Target, glutathione peroxidase: MAIYDYTVKDATGNPVSLEAYRGKVLLIVNTATGCGFTPQYEGLENLYQQFQAKGFEILDFPCNQFGNQAPGSNAEIQEFCQLRYHTTFKTFAKIEVNGENAEPLYQFLKTEKKGIGSAIKWNFTKFVVDRNGNIVKRFASATTPEKIADTITQLL

Starting minibinder: RSREEFLAALRAFVAVYRRYKDTDIEAVLEALDDFLYFVDKNNPEYLDLVAGDPESAAELYERLR

Here is the predicted structure of the unmutated complex.
């Protein structure tokens, strides 16, 4: 399967095919609203503003599996991101990223580009996808969005 | 005990931090992820103590040892 064969749900539960993102450089991130890394939303928005017009998209997937740090409904999470961090990139429905109920997209991401161990380890793990749908890099949670800018530039 | 297990895991992270902080920051960041993953699974009562940056997380050991 290719990454564009996957379908995910937006914050209102509507299906979104990743085919809509064909030809773009993607940053796929699992996030949390109550994490020590939550201020990274600011850096993610800065990346989006810098590169989105050149064919860059951020796909944000809230996940409550690490420290229970993303509580609340999809609507509450979306409101938090918009009001606290003024994000303009797409925040999808909350998902699981590990275990038997993990989102199929994340099962794919973990098998195509492995870090140390295949499991997602914490909030704000990042995957970068090139314009052809190849997963080219996985970044650890503490890697700030600013450190990813060079990789995005090279793929654009 | 949970405290002893937490301190042992923290000490293991600190060893990686001290060895690699100036030569291989990516190894340090991955070790921090592994430490957070361990604490969340085994000693979640200590999660609030762990800072999200490697230096602050490593300094925690000195306060608790």

All structures and binding effects described here were computed, not measured.

A15R+L29N+A51D improved predicted binding and became the running best. On binder helix 2, L29 had rested against target A142 and T143; N29 stayed against A142 and hydrogen-bonded to T143. Binder loop residue A51 had no persistent partner, whereas D51 met target C35 and hydrogen-bonded to Q69 and the G36 backbone. Position 15 stayed out of the interface. The new polar contacts were the likely source of the gain, though no mutation was tested alone.

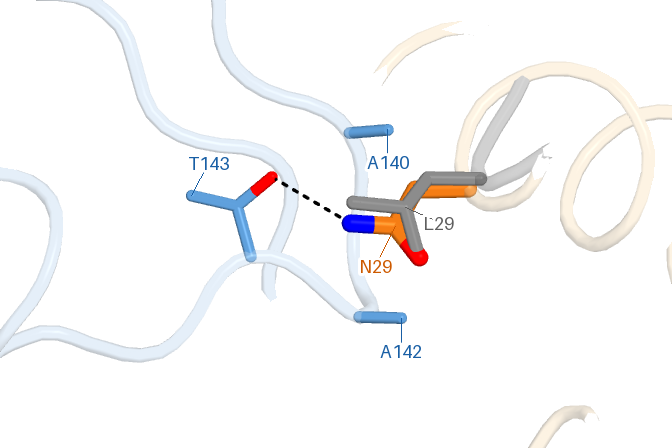
L29N beside target A140, A142 and T143, with the old side chain gray, the new one orange and target residues blue. Each close-up shows one of several predicted models, with close polar atoms joined by dashes; some don't hold up in repeat predictions, and the text doesn't count them.

With S2T+Y37F+D53S, predicted binding was essentially unchanged, so the running best stood. Binder residue 37 lay against target F66 and K121 with or without its hydroxyl, suggesting that the ring did the work. Position 2 remained unengaged, and S53 only grazed target F37, where D53 had made no lasting contact.

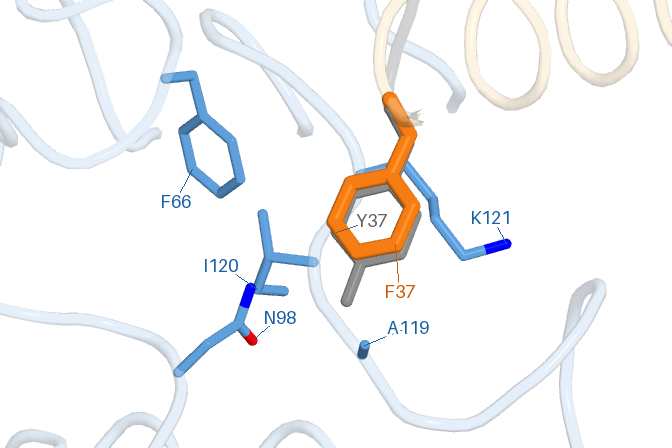
Y37F with target F66, I120 and K121.

N43V ranked about level with the running best and was not kept. Neither asparagine nor valine engaged the target from this binder loop. Binder D51 lost its hydrogen bond to target Q69, at no evident cost.

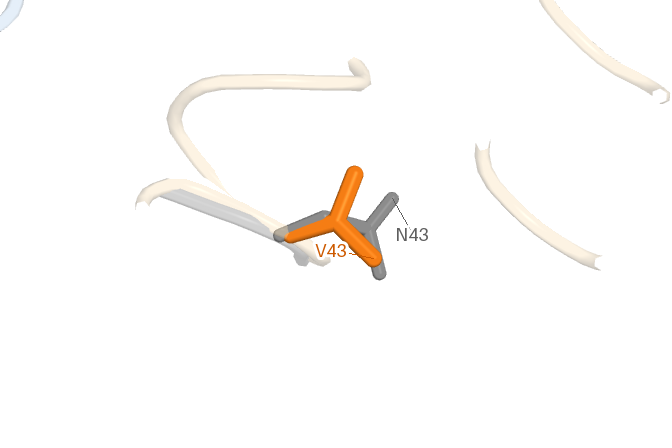
N43V, with no target residue near enough to be drawn.

D40Y+D51M+G52P came out behind in the prediction and was dropped. On binder helix 2, Y40 kept D40's contacts with target F66 and W122, but hydrogen-bonded to the backbone of Q65 instead of G67. M51 gave up all of D51's contacts, while P52 settled against target G36 and F37, the latter only brushed by glycine. Losing either aspartate could have explained the decline.

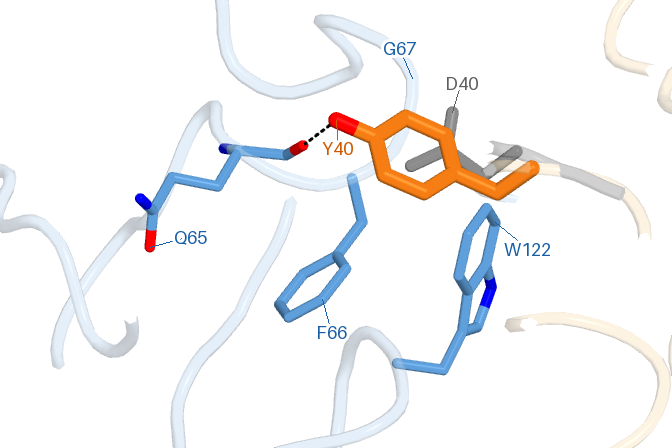
D40Y among target Q65, F66, G67 and W122.

K41R+D51E+S56R made no appreciable difference to predicted binding, and the running best stayed. Binder E51 preserved the hydrogen bonds to target Q69 and the G36 backbone, and its longer side chain also reached and hydrogen-bonded to W122. The site appeared to accept either carboxylate. Binder positions 41 and 56 had no regular partners before or after.

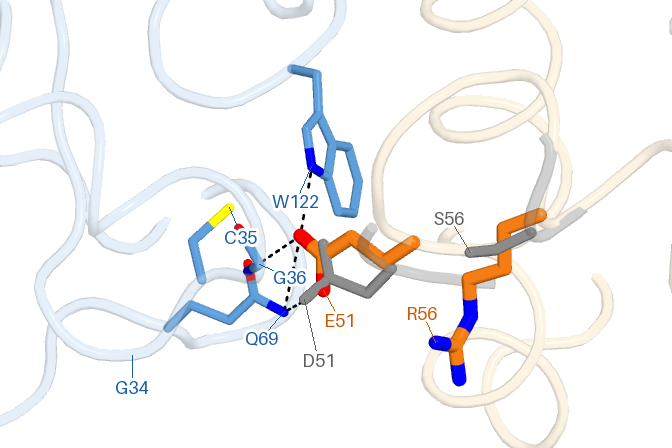
D51E and S56R, shown with target C35, G36, Q69 and W122.

G52F ranked about the same as the running best and was set aside. The new ring in the binder loop lay against target G36, F37 and W122, and binder L36 gained contact with target F37. However, binder D51 lost its hydrogen bonds, and binder E26 traded a salt bridge to target K137 for a hydrogen bond to T143. Added packing and lost polar contacts may have cancelled out.

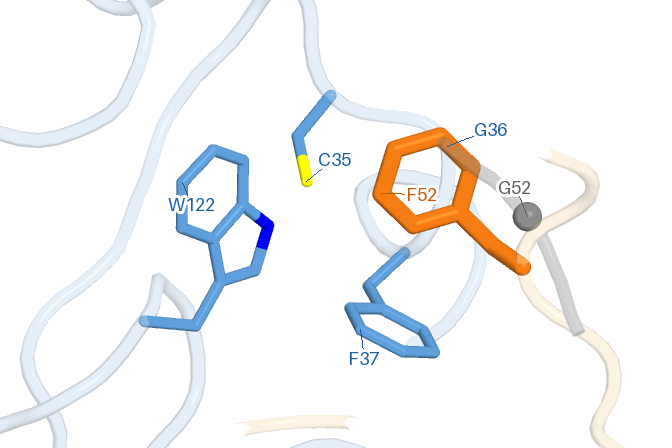
G52F near target C35, G36, F37 and W122.

N29I was predicted to impair binding severely and was rejected. The binder could no longer be placed reliably on the target, so there were no new contacts to read. Isoleucine could not supply N29's side-chain hydrogen bond to target T143, but neither could the starting leucine, which had docked. Its branching close to the backbone may therefore have fitted poorly against target A142 and T143.

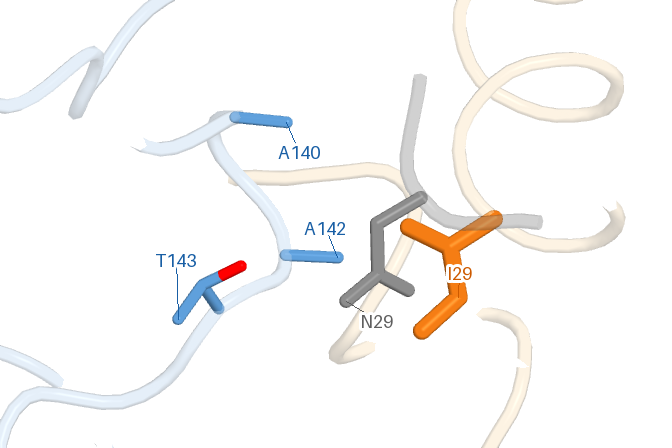
N29I superimposed on the earlier design's pose, with target A140, A142 and T143.

I25E+F35L+Y37F ranked higher and took over as the running best. On binder helix 2, the previously unengaged position 25 now formed a salt bridge with target K147. Neighboring binder E26 left target K137 to lie against F139 and hydrogen-bond to T143 and the A140 backbone. Binder position 35 stayed out of contact, binder F37 kept tyrosine's partners, and binder D40 lost touch with target F66. Since Y37F had already appeared in a neutral variant, the new charge pair and the shift of E26 seemed the likeliest explanation, though I25E was not isolated.

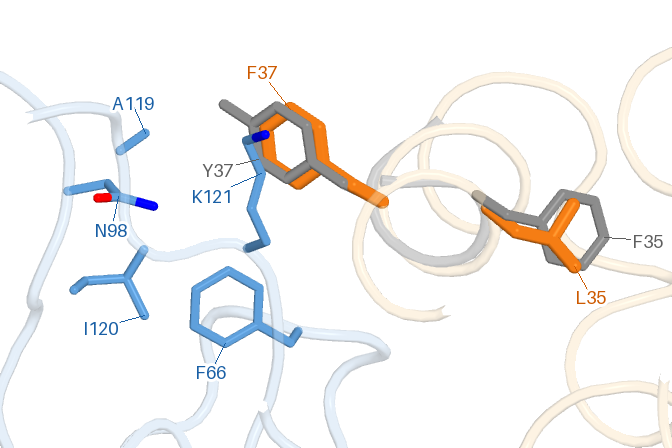
Y37F and F35L, shown with target F66, I120 and K121.

Predicted binding was effectively unchanged by L47M, so leucine stayed. Both side chains reached from binder helix 3 to target W122, suggesting that either medium-sized hydrophobic residue could cover that part of the indole.

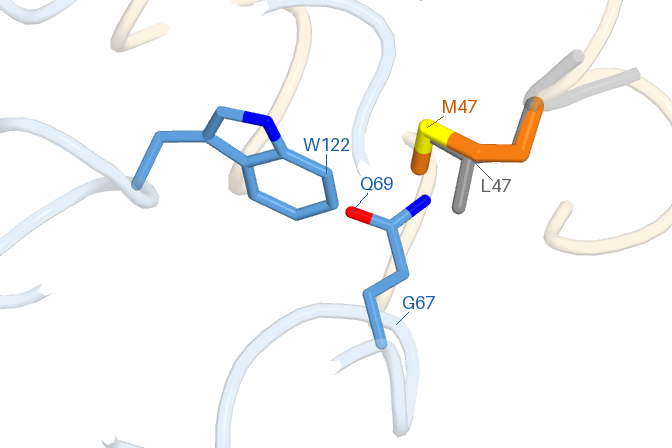
L47M beside target G67, Q69 and W122.

D34W+D40I+G52A ranked far lower and was discarded. No trustworthy complex emerged. The mutations removed the carboxylate of binder D34, which had paired with target K121, and that of D40, which had hydrogen-bonded to the target G67 backbone beside W122. Binder G52 had only skimmed target F37. Replacing the acids with bulky hydrophobic residues was a plausible cause, but the effects could not be separated.

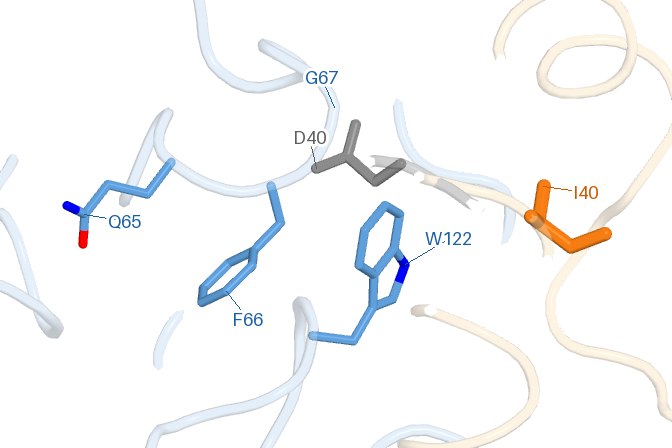
D40I overlaid on the earlier design's pose, with target Q65, F66, G67 and W122.

L36V sharply reduced predicted binding and was not carried forward. L36 had extended from binder helix 2 onto target W122, and with valine the binding mode became uncertain. Both residues are hydrophobic, so shape probably mattered: valine is shorter, branches at the beta carbon and is less comfortable in a helix.

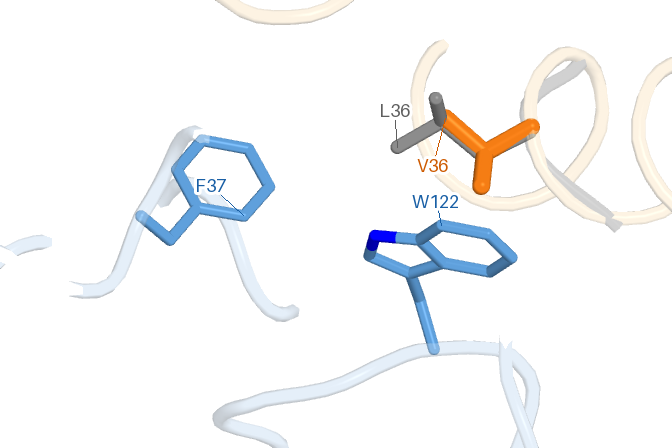
L36V placed on the earlier design's pose, with target F37 and W122.

E30R+D33E+L36I fell far behind in the prediction and was also dropped, yielding no dependable placement. Binder E30 had been only marginally in touch with target A140. D33, however, had nestled against target K121, A140 and S141, hydrogen-bonding to both the backbone and side chain of S141. Glutamate's extra length might have spoiled that geometry, or isoleucine might have repeated valine's problem at position 36.

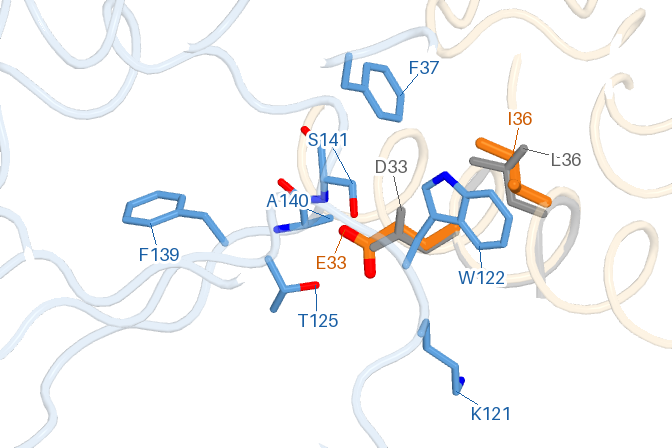
D33E and L36I on the earlier design's pose, with target F37, K121, W122, A140 and S141.

On its own, D40Y ranked far lower than the running best, so aspartate stayed. Binder D40 had hydrogen-bonded to the target G67 backbone and touched W122, while the tyrosine variant could not be docked with confidence. A small polar side chain seemed to suit this target loop better. Y40 had found a pose in the earlier triple variant, so the severity apparently depended on the surrounding sequence.

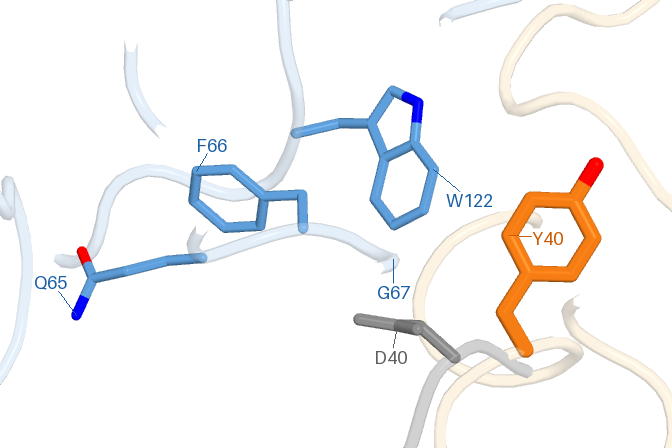
D40Y with target Q65, F66, G67 and W122.

D53S alone came out ahead in the prediction and became the running best. In the binder loop, D53 had lightly brushed target F37, and S53 made no sustained contact, so the contacts did not explain the gain. The same mutation had been part of a neutral variant on an earlier background, making its benefit hard to generalize.

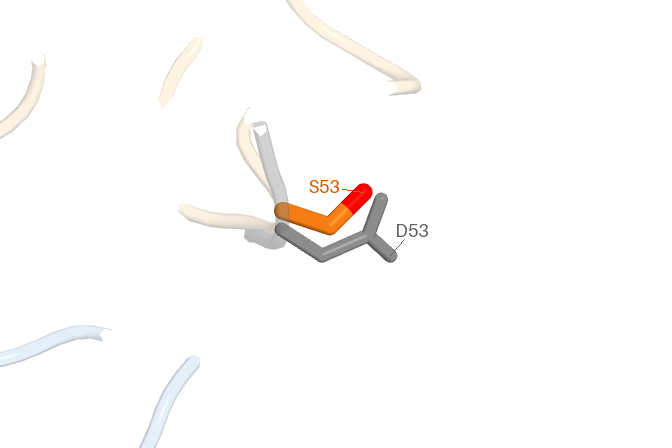
D53S, with no target residue within drawing range.

L36N+L47V+D51G reduced predicted binding and was not adopted. Binder N36 still touched target W122 but lost the contact with target F37 that leucine made in the running best. Binder V47 stayed on W122, while G51 lost the hydrogen bonds to target G36 and Q69. Elsewhere, binder L32, D40 and D48 picked up target F37, F66 and Q69, respectively, and binder E26 slipped off target F139. The losses at positions 36 and 51 plausibly outweighed the additions.

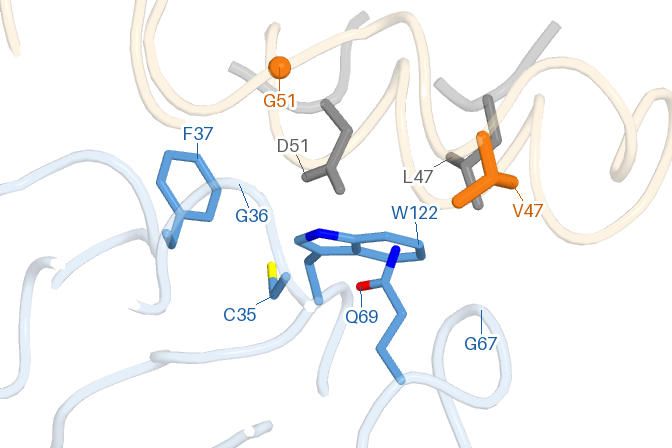
L47V and D51G near target G36, F37, Q69 and W122.

N29Y+F37Y+D51W was predicted to impair binding, leaving the running best in place. Binder Y29 lay against target A142 and T143, but hydrogen-bonded to K147 instead of T143. Binder Y37 kept the contacts with target F66 and K121. W51 leaned on target G36 without aspartate's hydrogen bonds, and binder L36 lost contact with target F37. Given the earlier tolerance at binder position 37, the large rings at 29 and 51 were the likelier causes.

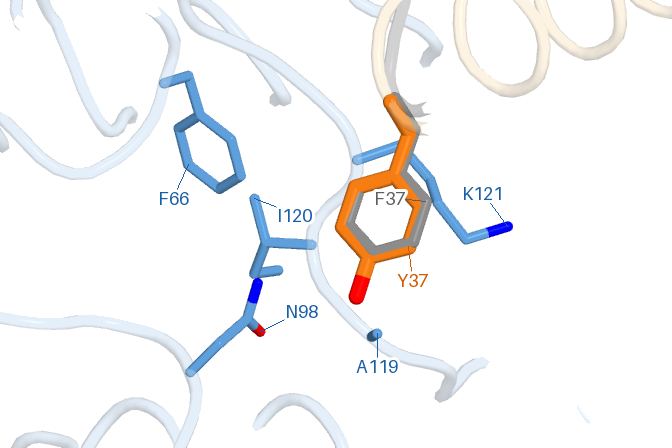
Binder F37Y with target F66, I120 and K121.

The best design overall carried A15R+I25E+L29N+F35L+Y37F+A51D+D53S. It ranked far higher than the start, and its interface was predicted with confidence.

Its sequence: RSREEFLAALRAFVRVYRRYKDTDEEAVNEALDDLLFFVDKNNPEYLDLVDGSPESAAELYERLR

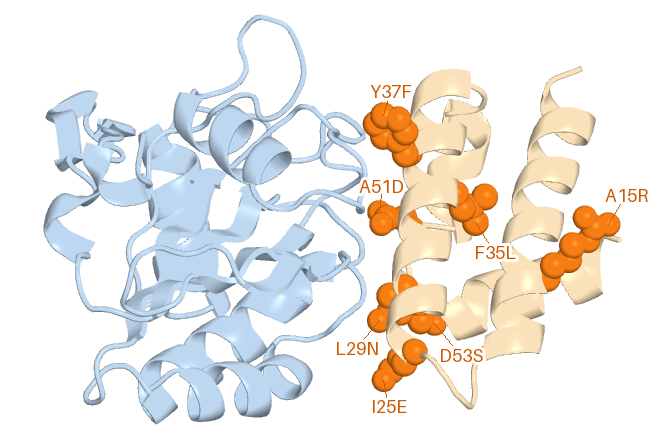
The whole final complex, with the target pale blue, the binder pale orange and side chains that differ from the start as orange spheres.

Against this target, the predictions favored a binder whose helix 2 carried most of the interface, with a hydrophobic center surrounded by well-fitted polar groups. In that center, binder L36 covered target F37 and W122, phenylalanine or tyrosine at binder position 37 met target F66 and K121, and leucine or methionine at 47 reached target W122 from helix 3.

Around it, the favored binder residues were mostly acidic: E25 and D34 for target K147 and K121, E26 for target A140 and T143, D33 for target S141, and D40 for the target G67 backbone. Binder N29 added a neutral partner for target T143, and aspartate or glutamate at loop position 51 served target G36 and Q69.

The clearest things to avoid in the binder, each shown by a single mutation, were isoleucine at 29, valine at 36 and tyrosine at 40. The predictions also disfavored variants that lengthened D33, replaced D34 or removed the acid at 51, although those changes always came with others. Extra aromatic bulk at 52 brought no predicted gain.